Designing a minibinder against V-type ATP synthase subunit D

A lone phenylalanine stands out among the leucines and methionines of this site on V-type ATP synthase subunit D from Acetivibrio thermocellus. The site spans several helices and an exposed strand edge, which a 65-residue minibinder meets with a short strand and three helices. Every structure and binding outcome here is a prediction, with no affinity measurement behind it.

Target sequence: MAIMRVNPTRMELTRLKKRLQVARRGHKLLKDKLDELMKQFLDLVRKNKELREKVEEMLMKAHQDFLIARAVMSSEGLEAALMLPKQSISLDVSTQNIMSVEVPVLKFTTSSSDESDIYPYGFASTSGELDGAILTLSKVLPYMLELAQMEKSSQLLAQEIEKTRRRVNALEYVMIPQLTETIKYISMKLDENERGNITRLMKVKDMMLEQAHNFKEKLNEA

Starting binder: SIKFSFQGILYIASLFLKEIDEKKSKSSLIFSEKLFEFIDISEKDPEKAEKLTKKGFKIFLKFLN

Computed backbone of the complex, before any changes:
């Protein structure tokens, strides 16, 4: 355990005790923050797992619907139909604060004012299977965006947890022990100095009393 | 706000499909990281975003083969 190099004075002892008090308060506050971050993180991870499973299921269904459409239309027909899109989305990215961590918030709107505009082709010679596949994909999109948002939030919270844990560890295993041992050392040195001073004063008093006795003896003989 | 064409929506879907497929291989790539990268590129460099959209459309079509 490393001891800080400071002069063993009463002023320094008081200063170090105050620093220890501040360090202990900081440690408790960071530990409380770490506990709350872990609670929020674990809740988010659980929700994330549930959402991912749902999104995977929904997207696999949409993929299957597109495979059916491809079987009905041909690869070249499907590709040509998908090249003529009228649908678009507008995505707004913002942030919110969770325990000092800025996490993303995604909001989207469709740019079409007509439900029929979600279909990518303008010709009436298309397959109902493709129309169904596109509709299914459009229903999955909000969940994919929510999942991305949630996964990023989990990642950012994990980074803050690790940062906070390192700060807690530095206080708990380095700073607080160093201050505690330095305070012990200075207290011991101040006690040693006080005991030494008392001993020297008592020795001087004994020497003065002895000298007074010897002088008194000489006067009586003399 | 950022606008995505229909092919952009297909690209977003392809990012997730690729992650599902790569779970079977060994990839640790995360859909969310790729999507946010695409969002950032779309805001800052529209020409690169368009190239990615065209590439993503082709990737989506490959998942239909």
């Amino acid at each position: 355990m490393a001891i800080m190099r400071v002069n063993p004075t009463r002023m320094e002892l008081t200063r170090l005790k105050k620093r220890l008090q501040v360090a202990r308060r900081g440690h408790k506050l960071l530990k409380d923050k770490l506990d709350e971050l872990m609670k929020q993180f674990l809740d988010l991870v659980r929700k994330n797992k549930e959402l991912r499973e749902k999104v995977e299921e929904m997207l696999m269904k949409a993929h299957q619907d597109f495979l059916i459409a491809r079987a009905v239309m041909s690869s070249e027909g499907l590709e040509a139909a998908l090249m003529l899109p009228k649908q678009s989305i507008s995505l707004d990215v913002s942030t919110q604060n969770i325990m000092s961590v800025e996490v993303p918030v995604l909001k989207f709107t469709t740019s079409s004012s007509d439900e029929s505009d979600i279909y990518p082709y303008g010709f009436a010679s298309t397959s109902g299977e493709l129309d169904g596949a596109i509709l299914t994909l459009s229903k999955v999109l909000p969940y994919m965006l929510e999942l991305a948002q949630m996964e990023k939030s989990s990642q950012l919270l994990a980074q803050e947890i690790e940062k906070t844990r390192r700060r807690v560890n530095a206080l708990e295993y380095v700073m607080i022990p160093q201050l505690t041992e330095t305070i012990k050392y200075i207290s011991m040195k101040l006690d040693e100095n006080e005991r030494g001073n008392i001993t020297r004063l008592m020795k001087v008093k004994d020497m003065m009393l002895e000298q007074a006795h010897n002088f008194k003896e000489k006067l009586n003989e003399a | 706000s950022i606008k995505f064409s229909f092919q952009g929506i297909l690209y977003i879907a392809s990012l997730f499909l690729k992650e599902i497929d790569e779970k079977k291989s060994k990839s640790s790539l995360i859909f969310s990281e790729k999507l946010f990268e695409f969002i950032d590129i779309s805001e800052k460099d529209p020409e690169k975003a368009e190239k990615l959209t065209k590439k993503g459309f082709k990737i989506f079509l490959k998942f239909l083969n």

Each mutant is made from the running best, initially the starting binder, and compared with it.

Q: What does Q7T+F60L do?

A: The pair is predicted to destabilize the complex greatly and is dropped. In helix 1, binder Q7 hydrogen bonds to the backbone of target L82, whereas the shorter threonine keeps only the contact with target P85. In helix 3, leucine loses the packing of binder F60 against the site's phenylalanine, F66. Either mutation, or both, could be responsible.

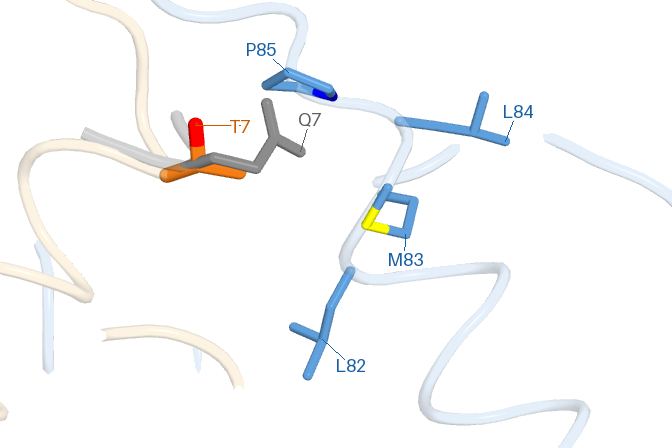
Q7T is shown near target L82 and P85, with the old side chain gray, the new one orange and target residues blue. Throughout, dashed lines are the polar contacts of just the one model drawn; the description keeps to bonds found in a majority of the models.

Q: How does I2K, in the binder's strand, fare?

A: It is expected to hurt, so I2 stays. Both residues make the same backbone hydrogen bond with target L91, while binder F6 and I9 lose their packing against target Q87. Isoleucine's branched, nonpolar side chain may support the strand better.

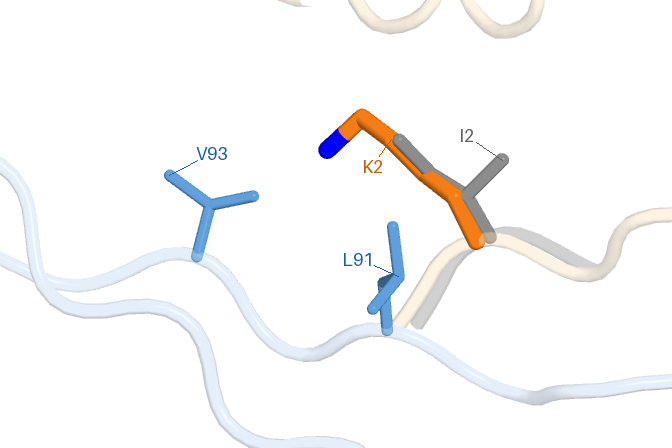
I2K is shown with target L91 and V93.

Q: What follows from I20K in helix 1?

A: Predicted binding is about the same, and the mutation is not kept. Isoleucine rests against target E56, whereas lysine lies against target M60, forming no salt bridge with the glutamate. Gains and losses in packing elsewhere may offset each other.

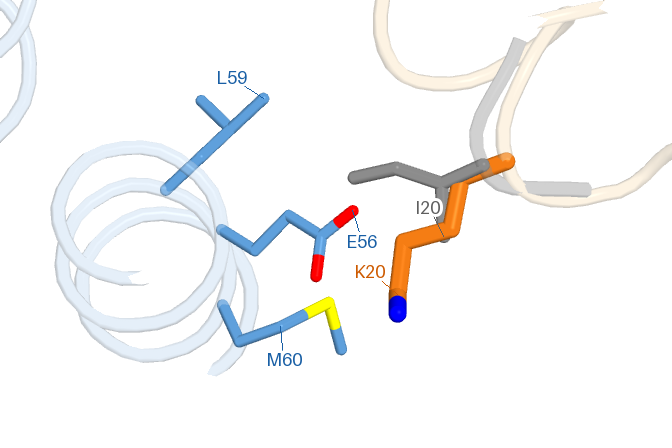
I20K is shown with target E56, L59 and M60.

Q: What about I9Y, also in helix 1?

A: This is a predicted loss, and I9 remains. Isoleucine touches target Q87 and L141. Tyrosine reaches target I89, L137, S138, L141 and M144 and hydrogen bonds to the target backbone, but binder F6 loses packing against target L82 and Q87. The bulky ring may make its contacts at its neighbor's expense.

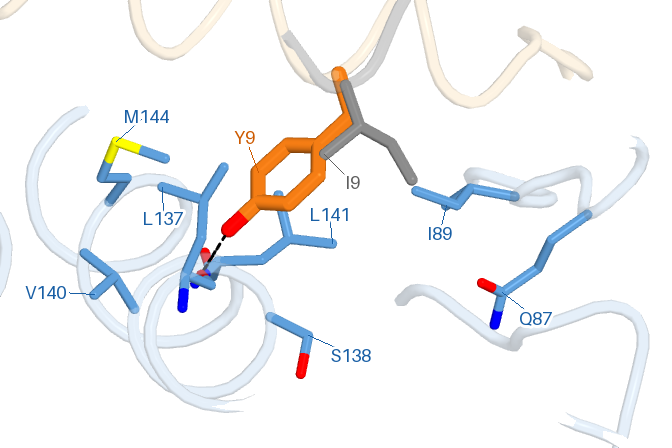
I9Y is shown with target I89, L137, L141 and M144.

Q: How does F16V in helix 1 compare?

A: It is predicted to be neutral and is set aside. Phenylalanine spreads across target R52, V55, E56, L59 and L147, while valine touches only L59 and M144. Binder I12 and A13 also gain contact with target M144, which may compensate for the missing ring.

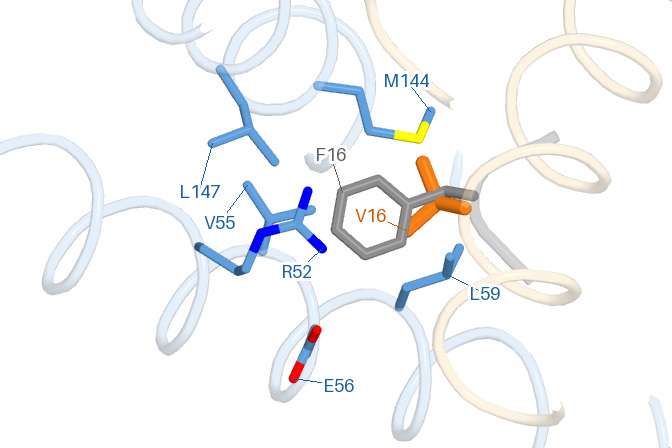
F16V is shown with target V55, E56, L59 and M144.

Q: What is the effect of E33H in helix 2?

A: It is predicted to stabilize the complex, and this mutant becomes the running best. Glutamate hydrogen bonds to target Q155, whereas histidine has no lasting contact with the target. The salt bridge from binder K23 to target E56 also disappears, so the contacts do not explain the gain.

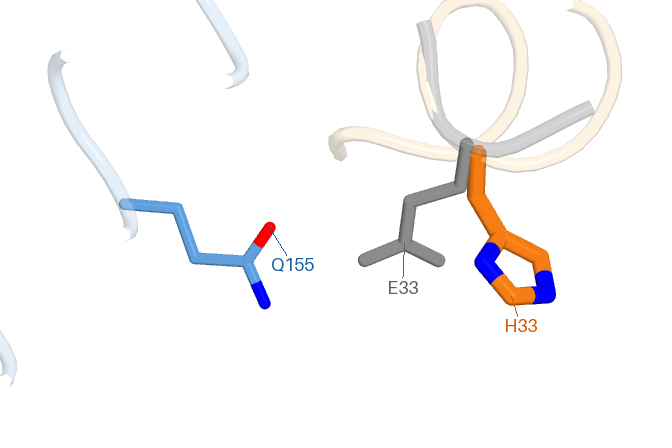
E33H is shown with target Q155.

Q: What does S5H do in the strand?

A: It is expected to help and joins E33H in the running best. Like serine, histidine only grazes target Q87 and S88, so the benefit may be indirect. Binder K3 now meets target S88, binder F16 meets target M144, and binder S27 hydrogen bonds to target E56, although contacts with target R52 are lost.

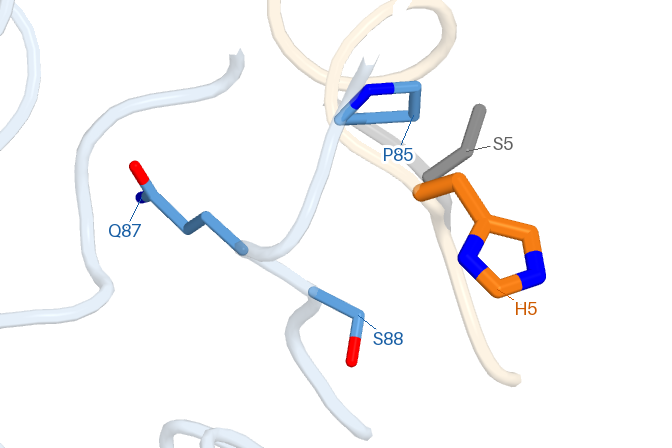
S5H is shown with target P85, Q87 and S88.

Q: And H5Y, at the same position?

A: The result is a large predicted loss, so H5 stays. Tyrosine goes beyond histidine's light touch to press against target P85 and S88. Next door, binder F6 loses its backbone hydrogen bond to target Q87 and its packing against L82 and P85. The larger ring plausibly unseats the junction between the strand and helix 1.

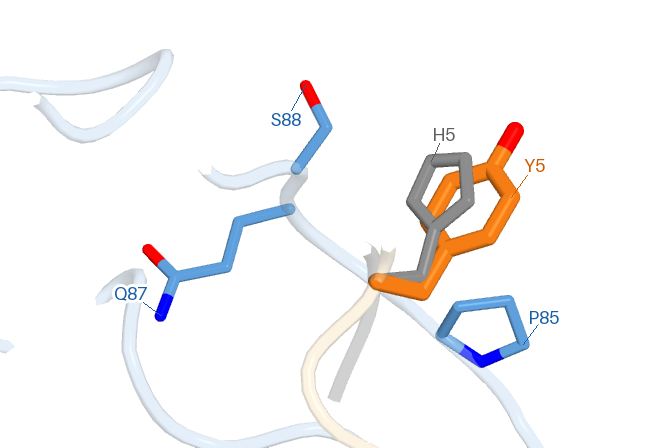
H5Y is shown with target P85, Q87 and S88.

Q: How does L29I in helix 2 fare?

A: It is predicted to destabilize the complex and is dropped. Leucine skims target E151 and Q155, while isoleucine sits more firmly against Q155. Farther away, binder F6 loses packing against target L82 and Q87. That also happens with the neutral I20K, so the cause is unclear.

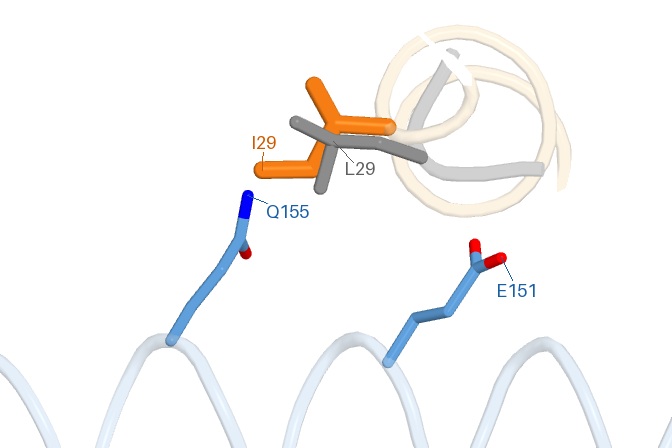
L29I is shown with target E151 and Q155.

Q: What happens with I2S in the strand?

A: It is expected to hurt badly, and I2 is retained. The backbone hydrogen bond to target L91 survives, but binder F6 shifts from target L82 and P85 toward I89 and S138. Serine and lysine both lack isoleucine's nonpolar branching, which favors strand geometry and may help hold this segment in place.

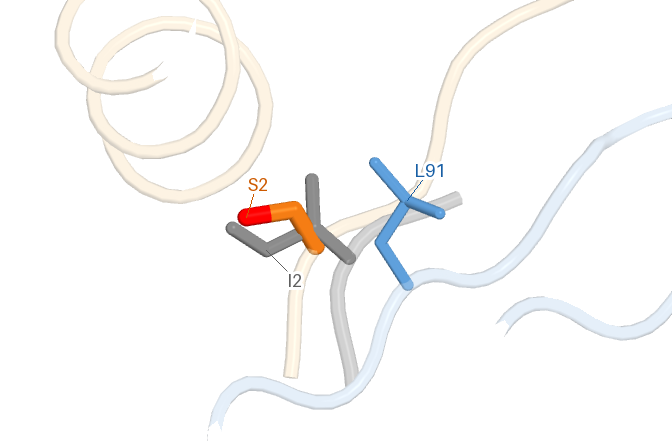
I2S is shown with target L91.

Q: What does F4I+F16Y do?

A: The pair brings a predicted gain, and both mutations enter the running best. In the strand, isoleucine preserves the backbone hydrogen bond to target I89 and the packing against I89 and L91. In helix 1, tyrosine keeps the ring's contacts with target V55, E56, L59, M144 and L147 and adds a hydrogen bond to E56. A hydroxyl suits this acidic edge of a nonpolar patch, but neither mutation is tested alone, so the credit cannot be assigned.

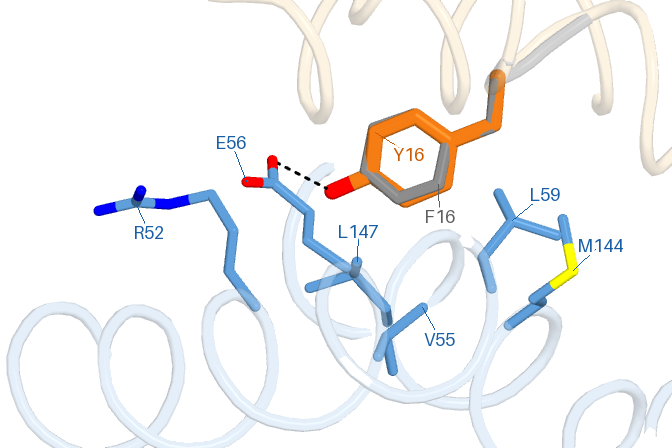
F16Y is shown with target V55, E56, L59, M144 and L147.

Q: How does K3H+L29I compare?

A: Predicted binding holds level, and neither mutation is kept. In the strand, histidine lies against target S88 as lysine does and adds a hydrogen bond to it. Binder residue 29 only brushes target E151, before and after. An extra hydrogen bond need not pay, perhaps because its partners must give up bonds to water.

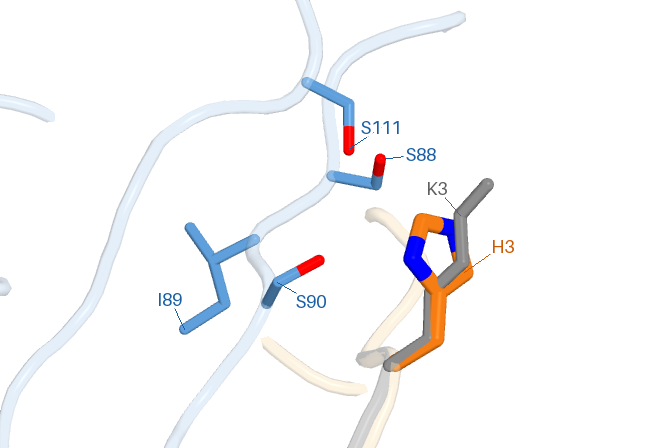
K3H is shown with target S88, I89 and S90.

Q: What does L29I alone do, now that F4I+F16Y is present?

A: No appreciable change is predicted, and L29 stays. Either side chain makes only glancing contact with target E151. Elsewhere, binder K58 gains a salt bridge to target E79 while packing against target Q87 is lost. The earlier cost of L29I seems to depend on the surrounding sequence.

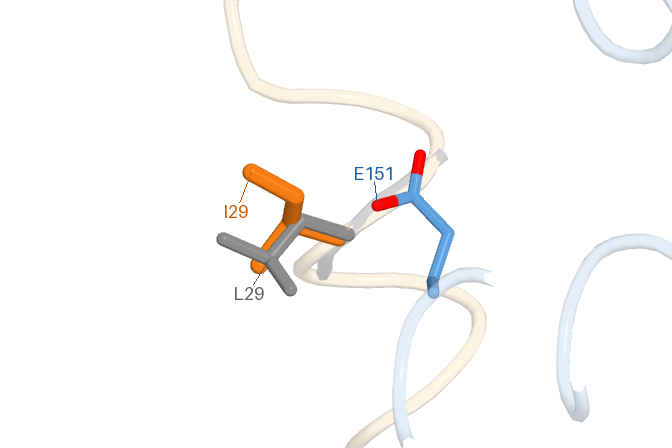
L29I is shown with target E151.

Q: What comes of H33E, which restores the starting residue in helix 2?

A: It is expected to make little difference, so H33 remains. Histidine has no stable target partner, and the restored glutamate scarcely reaches target Q155, without its original hydrogen bond. Histidine's earlier advantage therefore appears to depend on context too.

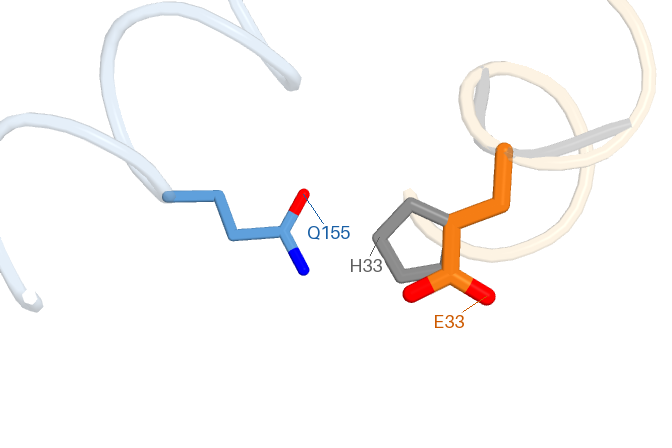
H33E is shown with target Q155.

The best design overall carries F4I+S5H+F16Y+E33H. It represents a large predicted gain over the start, and its interface is modelled with confidence.

Final binder: SIKIHFQGILYIASLYLKEIDEKKSKSSLIFSHKLFEFIDISEKDPEKAEKLTKKGFKIFLKFLN

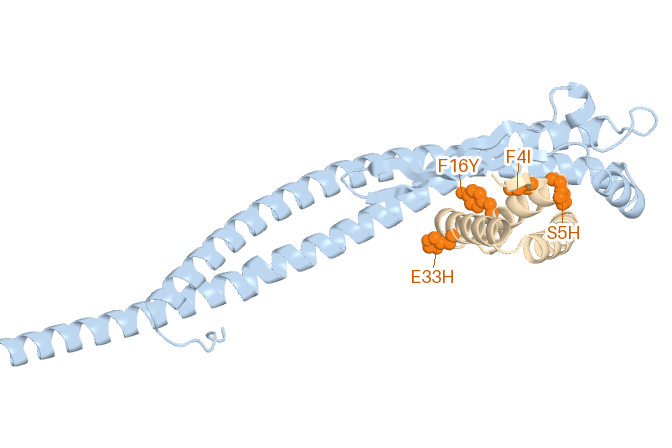
The whole final complex is shown with the target pale blue, the binder pale orange and side chains that differ from the start as orange spheres.

The predictions favor a binder whose backbone at positions 2, 4 and 6 pairs with target L91, I89 and Q87. Isoleucine suits positions 2 and 4, and histidine suits position 5. In helix 1, they favor F6 seated against target L82 and P85, a compact nonpolar residue at 9, and, alongside I4, a tyrosine at 16 that covers nonpolar surface while bonding to target E56.

Nonpolar side chains carry much of the remaining interface. Binder F31 and F36 lie around target A148, and binder F57 meets target L82 and M83, though none of these is varied. Binder F60 rests against target F66. Positions 3, 20, 29 and 33 offer no consistent predicted gain.

The predictions disfavor lysine or serine at 2, tyrosine at 5 or 9, and the combination Q7T+F60L. Every large predicted loss here comes with binder F6 leaving target P85, which suggests preserving that seat before adding contacts nearby.